Q: The target's only tryptophan sits in a largely helical site, on a DUF2935 domain-containing protein from Bacillota. An 85-residue minibinder faces it.

Target: MLKEDYLRILSFITQEEIYSINPIYHHLLWLPDAAGHAGAISDSLDKIEKTLKEISNGFVETFDSMHIRATELYGYMRTGVMEFPALNRLNMDVEKEMTLFKGFLKELEELIKNKEVLGTLTPLFIDHMYREECYYLTKLSQVSGVTQPKCDPTKERNE

Starting binder: QSVADLLEFVNNLDQDVAFKINAGPGGDFSDEYASEVLSALSEFESAVREIISSGRSRRFEELDRRVFRYALRIISEIKEQIRRR

The two are predicted to dock like this:
Amino acid sequence: MLKEDYLRILSFITQEEIYSINPIYHHLLWLPDAAGHAGAISDSLDKIEKTLKEISNGFVETFDSMHIRATELYGYMRTGVMEFPALNRLNMDVEKEMTLFKGFLKELEELIKNKEVLGTLTPLFIDHMYREECYYLTKLSQVSGVTQPKCDPTKERNE
Amino acid sequence: QSVADLLEFVNNLDQDVAFKINAGPGGDFSDEYASEVLSALSEFESAVREIISSGRSRRFEELDRRVFRYALRIISEIKEQIRRR
């Protein structure tokens, strides 16, 4: 139940664990989640919102593709090479695509608040996605050469 | 990685409680359930505060320490929503 769930998470946090500095581990964790977020957006949009559904599904395809790239690069890293030009390129591609996705989330949030989109999306749902994508990019910027995002995953809600 | 899970967990919990409260009086949010959730949230809050105050908190980067404080804020907001439902 709720107690078992938070105890499990907090026990992992308090375990003696070497924090990874390699960006690949962030990609392996977050790219499937980003694809899931985009898919949930598409599923929550009314069928008449064809253009927004197509945009959302485009993000799903791109994030799934990047996850495959990350998985393949991880396979190469098992040979002891920890940095590649291909990994640097993936970092840059993720930064670019995730920045576009965050912009899409902000646009979608405004549409929801103004009641200009049909579906079951809520501003709260979008806010949580934005924070998680912001966390991902912030972590990525700390361990790679990508630019630190201009967002704060822990910002207080004003709306 | 584990702090990432905490971020997702509190966000999902926030959404789940909001959904159940907005389902109205006929929803899945009884007074008995509310009491159980409030009790569990208070224990969760205490556990997070202990992590922040412990010497182990220095092993976490600034962003992750901010996530702990965010979690406390979300827990507090969820408790308030439950009390005012």
């Amino acid at each position: 139940m709720l107690k078992e769930d938070y105890l499990r998470i907090l026990s992992f946090i308090t375990q003696e664990e070497i924090y990874s500095i390699n960006p690949i581990y962030h990609h392996l964790l977050w790219l499937p989640d980003a694809a899931g977020h985009a898919g949930a957006i598409s599923d929550s949009l009314d069928k008449i919102e064809k253009t927004l559904k197509e945009i959302s599904n485009g993000f799903v395809e791109t994030f799934d593709s990047m996850h495959i790239r990350a998985t393949e690069l991880y396979g190469y890293m098992r040979t002891g090479v920890m940095e590649f030009p291909a990994l640097n390129r993936l970092n840059m591609d993720v930064e670019k695509e995730m920045t576009l996705f965050k912009g899409f989330l902000k646009e979608l949030e405004e549409l929801i608040k103004n009641k200009e989109v049909l579906g079951t999306l809520t501003p709260l749902f979008i806010d949580h996605m934005y924070r998680e994508e912001c966390y991902y990019l912030t972590k990525l910027s700390q361990v790679s050469g990508v630019t630190q995002p201009k967002c704060d995953p822990t910002k207080e809600r004003n709306e | 990685q584990s702090v990432a899970d905490l971020l997702e967990f509190v966000n999902n919990l926030d959404q789940d409680v909001a959904f159940k409260i907005n389902a109205g009086p006929g929803g899945d949010f009884s007074d008995e359930y509310a009491s159980e959730v409030l009790s569990a949230l208070s224990e969760f809050e205490s556990a997070v505060r202990e992590i922040i105050s412990s010497g182990r908190s220095r092993r976490f980067e600034e962003l992750d320490r901010r996530v702990f404080r965010y979690a406390l804020r979300i827990i507090s907001e969820i408790k308030e929503q439950i009390r005012r439902r």

How should I read the trials?

A: Every structure and outcome is a computed estimate, not a measurement. Each trial swaps binder residues and is compared with the reference, the best design so far.

Q: The first trial combines Ala4 to Tyr, Glu8 to Tyr and Arg73 to Asn. What changes?

A: In helix 1, Ala4 touches target Trp30 and Tyr135, and Glu8 touches Trp30 and Glu132. In helix 3, Arg73 hydrogen-bonds to the target's Thr154 backbone. The combination is predicted to weaken binding. Tyr4 adds contacts, but Tyr8 leaves Trp30 and Asn73 disengages; the blame cannot be divided.

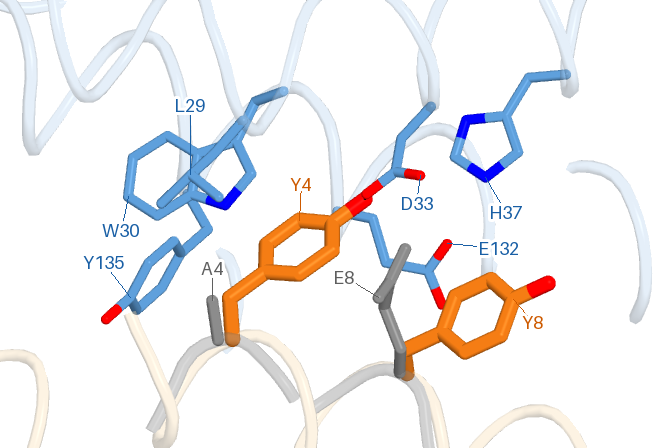
Ala4 to Tyr and Glu8 to Tyr near target Trp30, Glu132 and Tyr135, with old side chains gray, new ones orange and target residues blue. The close-ups each come from a single predicted structure, whose polar contacts are dashed; the description keeps to bonds found in a majority of the models.

Q: What about Gln15 to Asn, in helix 1?

A: Gln15 rests against target Phe125. Predicted binding is stronger with Asn, making this the reference. The shorter amide hydrogen-bonds to target His128, probably a better use of a polar group.

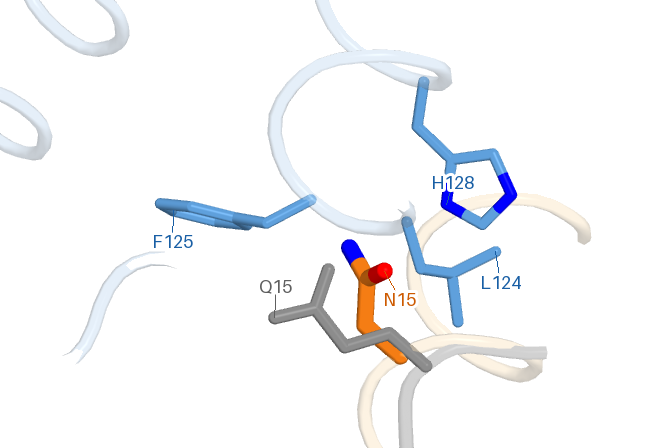
Gln15 to Asn near target Phe125 and His128.

Q: And Asn15 to Phe, replacing that partner of target His128?

A: This is computed to be unfavorable. The ring meets target Phe125, which apparently cannot repay the lost hydrogen bond.

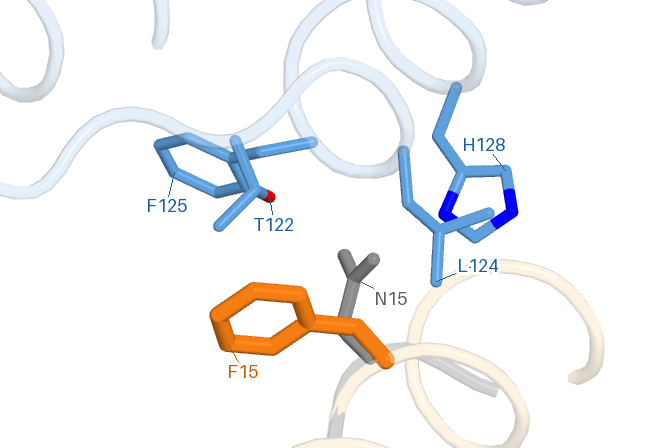
Asn15 to Phe near target Phe125 and His128.

Q: How does Tyr70 to Glu fare, in helix 3?

A: Tyr70 lies against target Arg131 and Thr154. The swap is expected to reduce affinity greatly, and no reliable binding arrangement emerges. An acid might seem to suit arginine, but the ring's broad surface probably matters more.

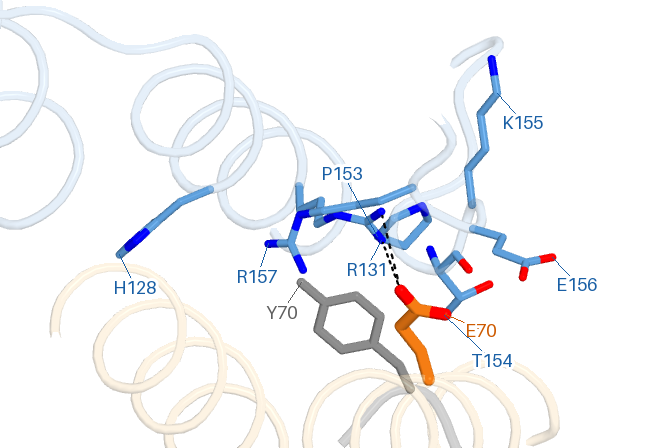
Tyr70 to Glu near target Arg131 and Thr154.

Q: Leu7, in helix 1, contacts target Glu132 and Tyr135. What does Leu7 to Gly do?

A: Predicted binding is far weaker, and the binder's placement becomes uncertain. Glycine removes the packing side chain and may also loosen the helix.

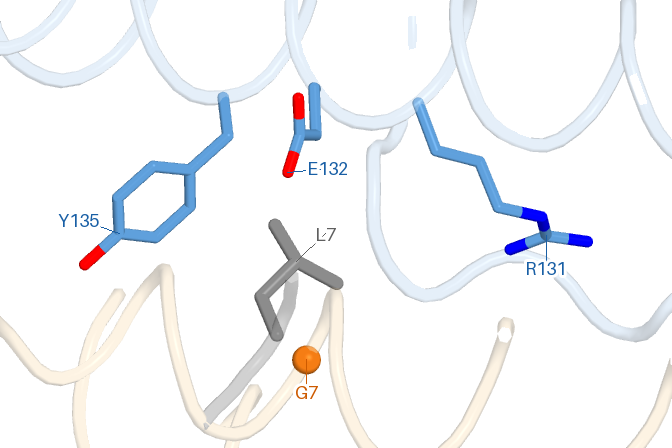
Leu7 to Gly near target Glu132 and Tyr135.

Q: And Leu63 to Val, in helix 3?

A: Leu63 nestles among target Tyr135, Thr138, Lys139 and Pro153. Predicted binding barely moves, so the reference stands. Valine loses only Lys139, suggesting that a smaller hydrophobic group suffices.

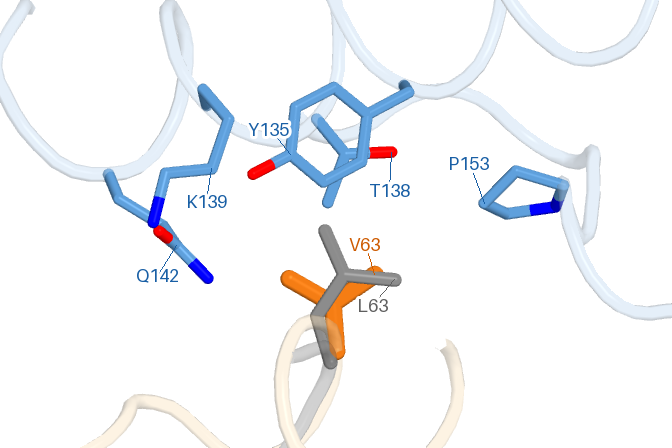
Leu63 to Val near target Tyr135, Thr138, Lys139 and Pro153.

Q: What follows from Leu13 to Asn, in helix 1?

A: Leu13 touches target Leu2. The swap is predicted to be harmful. Asn hydrogen-bonds to target Tyr6, but binder Phe9 and Ala40 also lose Leu2, so a hydrophobic cluster seems to come apart.

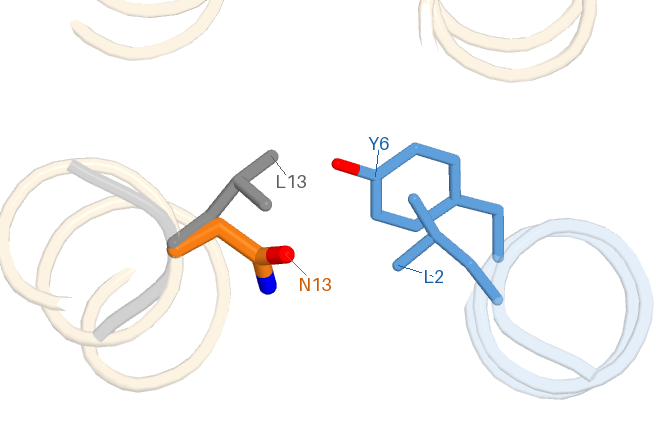
Leu13 to Asn near target Leu2 and Tyr6.

Q: Loop residue Arg59 only grazes target Glu16 and Ile18. What about Arg59 to Lys?

A: Expected affinity is about the same, and Arg stays. Lysine bonds to the Glu16 backbone and touches Ile18, with no evident benefit.

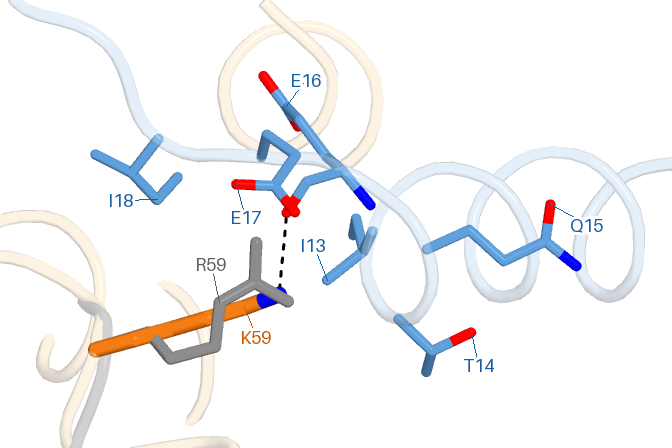
Arg59 to Lys near target Glu16 and Ile18.

Q: And Phe44 to Leu, in helix 2?

A: Phe44 contacts target Tyr6 and Leu10. The swap is predicted to be harmless, but is not kept. Leucine retains Leu10, while binder Ala40 and Glu43 settle against Tyr6, perhaps compensating.

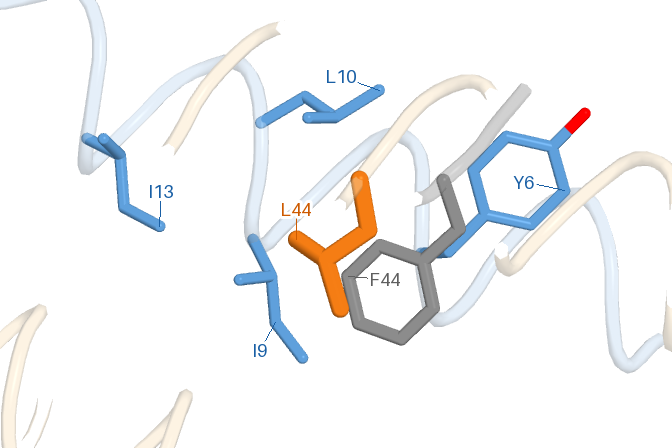
Phe44 to Leu near target Tyr6 and Leu10.

Q: Next come Glu8 to Tyr, Asn11 to Leu and Arg73 to Glu. What did the middle one touch?

A: Asn11, in helix 1, hydrogen-bonds to target His128 and Glu132, while Glu8 and Arg73 hold target Trp30 and Thr154. Together the swaps are computed to be strongly unfavorable. Leu11 packs without those bonds, Tyr8 shifts to target Asp33, and Glu73 makes no lasting contact. Lost polar anchors may explain it, though no swap is isolated.

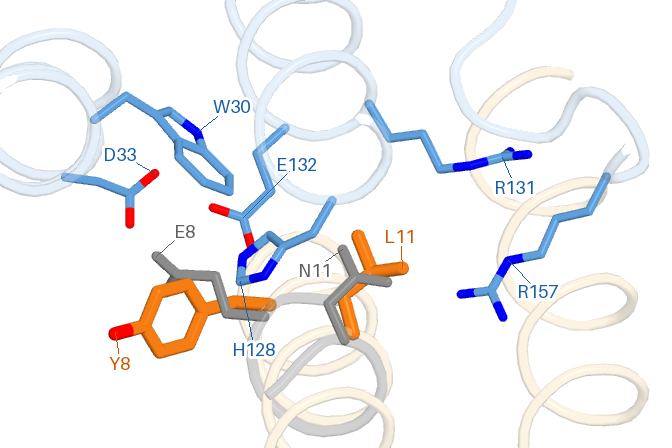
Asn11 to Leu and Glu8 to Tyr near target Trp30, Asp33, His128 and Glu132.

Q: What of Tyr70 to Asp, at the ring beside target Arg131 and Thr154?

A: It is predicted to weaken binding severely, leaving no dependable model of the complex. Neither acid appears able to replace the ring's packing.

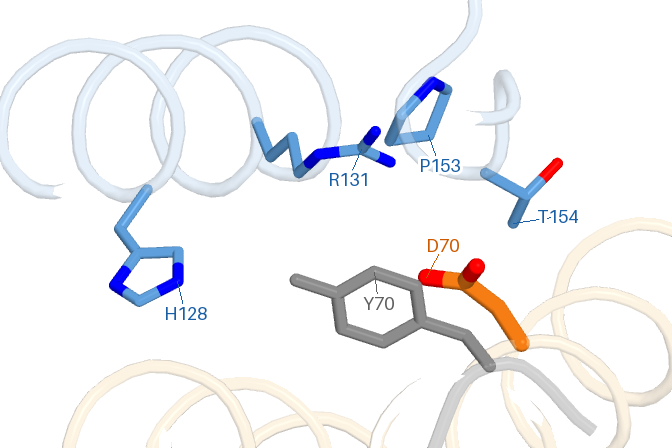
Tyr70 to Asp near target Arg131 and Thr154.

Q: How about Glu8 to Ile, Asp14 to Gln and Phe60 to Tyr?

A: Glu8 touches target Trp30 but lies near the acids Asp33 and Glu132. Asp14, in helix 1, contacts target Leu124 and His128 and forms a salt bridge with Arg157. Loop residue Phe60 touches target Ile13.

The set is expected to enhance affinity and becomes the reference. Ile8 keeps Trp30 without the charge repulsion. Gln14 gives up the salt bridge but retains Leu124 and its His128 hydrogen bond. Tyr60 adds a bond to the Ile13 backbone and reaches target Ile18. Any of these could contribute.

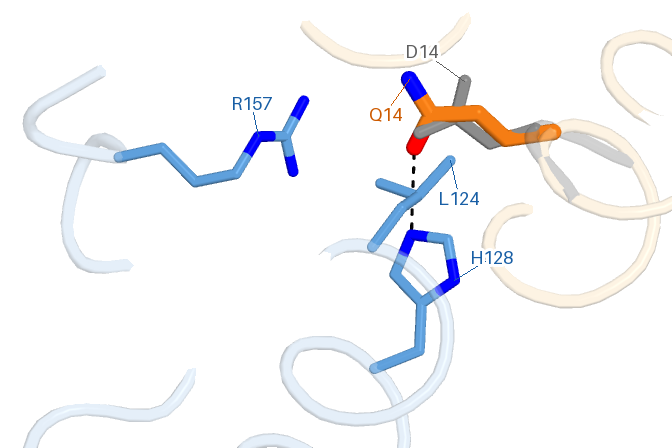
Asp14 to Gln near target Leu124, His128 and Arg157.

Q: And Ala4 to Gly, Glu61 to Asp and Leu63 to Val?

A: Ala4 and Leu63 both touch target Tyr135, and loop residue Glu61 hydrogen-bonds to target Gln142. Predicted binding is essentially unchanged, so none is kept. Gly4 bonds to Tyr135 through its backbone, Val63 loses target Lys139, and Asp61 pairs with that lysine. Gains and losses may cancel.

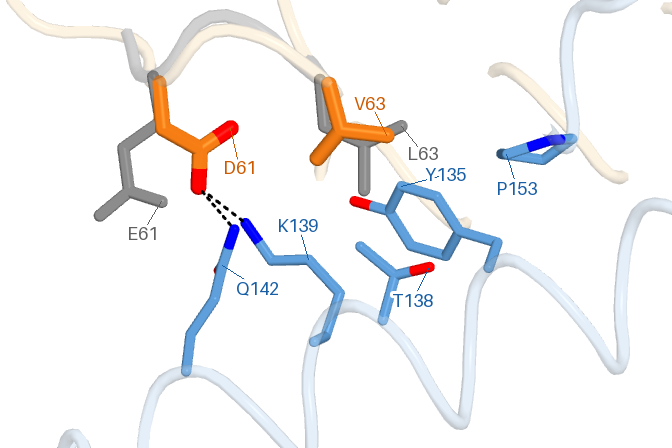
Leu63 to Val and Glu61 to Asp near target Tyr135, Lys139 and Gln142.

Q: What about Ser42 to Asp, Glu61 to Asp and Arg65 to Gln?

A: Only Glu61 steadily touches the target, at Gln142; Ser42 and Arg65 sit in helices 2 and 3. The set is computed to be neutral and is dropped. Asp61 trades Gln142 for target Lys139, while the other two remain unengaged.

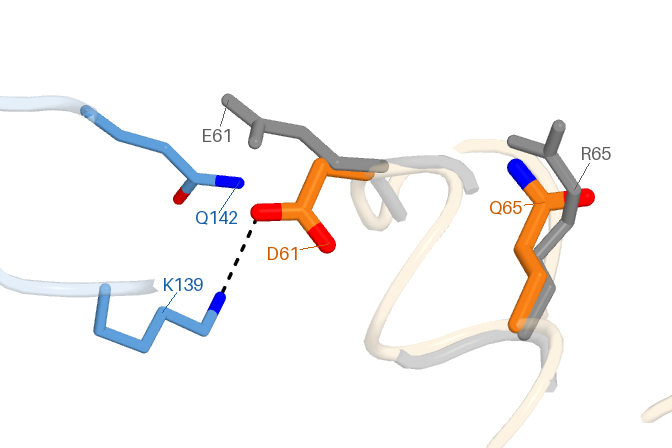
Glu61 to Asp and Arg65 to Gln, with target Lys139 and Gln142.

Q: And Ala4 to Gly and Leu63 to Val with Ile74 to Thr?

A: The first two flank target Tyr135, while Ile74, in helix 3, brushes target Arg157. Expected affinity holds level, as does the reference. Gly4 and Val63 behave as before, and Thr74 hydrogen-bonds to Arg157, possibly too exposed a bond to count for much.

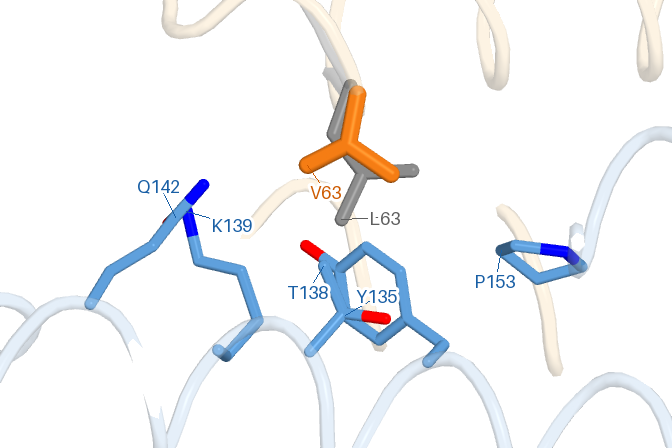
Leu63 to Val near target Tyr135, Thr138 and Pro153.

Q: What does Glu61 to Asp do alone, given Glu61's bond to target Gln142?

A: It is predicted to make little difference, and Glu stays. A salt bridge to target Lys139 replaces the hydrogen bond, apparently an even exchange.

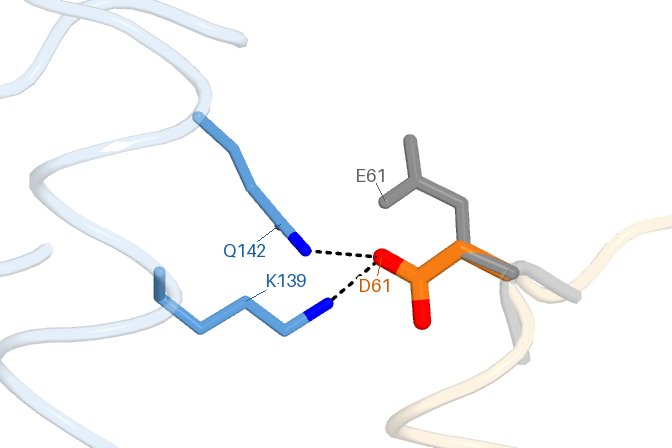
Glu61 to Asp near target Lys139 and Gln142.

Q: How do Gln1 to Lys, Ala4 to Val and Asn15 to Tyr fare?

A: Terminal Gln1 skims the target, Ala4 touches its Trp30 and Tyr135, and Asn15 bonds to its His128. Predicted binding is much weaker. Lys1 reaches target Phe12 and Val4 adds Leu29, but Tyr15 trades His128 for Phe125. That echoes the earlier Phe swap, although the other two may share the blame.

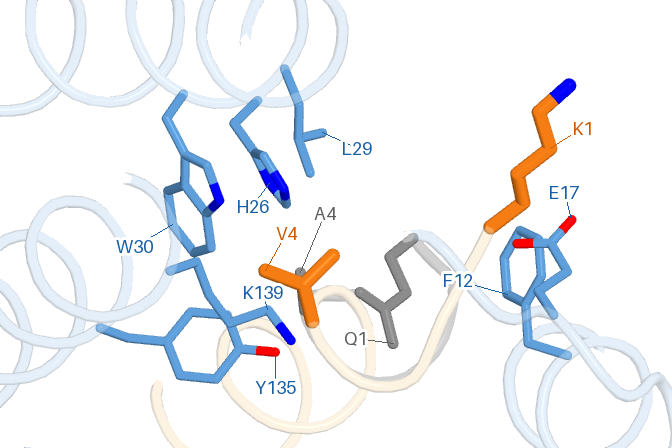
Ala4 to Val and Gln1 to Lys near target Phe12, Leu29, Trp30 and Tyr135.

Q: Which design is best overall?

A: The one carrying Glu8 to Ile, Asp14 to Gln, Gln15 to Asn and Phe60 to Tyr. Its modelled interface is confident, and predicted binding is far stronger than at the start.

Final binder: QSVADLLIFVNNLQNDVAFKINAGPGGDFSDEYASEVLSALSEFESAVREIISSGRSRRYEELDRRVFRYALRIISEIKEQIRRR

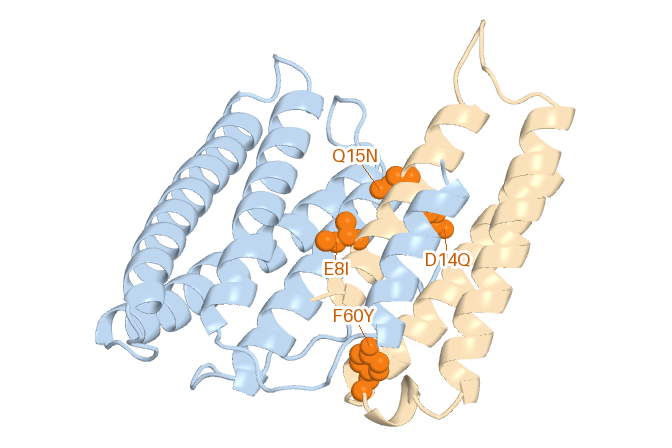
The final complex, with the target pale blue, the binder pale orange and changed side chains as orange spheres.

Q: What does this target want from a binder?

A: The predictions favor a ring at binder position 70 against target Arg131 and Thr154, and leucines at 7 and 13 against target Tyr135 and Leu2. Around target His128 they favor hydrogen-bonding amides: Asn15 most clearly, with Asn11 and Gln14 supported only by combined swaps. Ile8 on target Trp30 and Tyr60 by target Ile13 carry the same caveat. Positions 44 and 63 tolerate smaller hydrophobic residues, 59 takes either Arg or Lys, and 61 either acid.

They disfavor acids at 70, glycine at 7, asparagine at 13 and aromatics at 15. Extra contacts alone do not promise stronger predicted binding, especially when they displace existing packing or hydrogen bonds.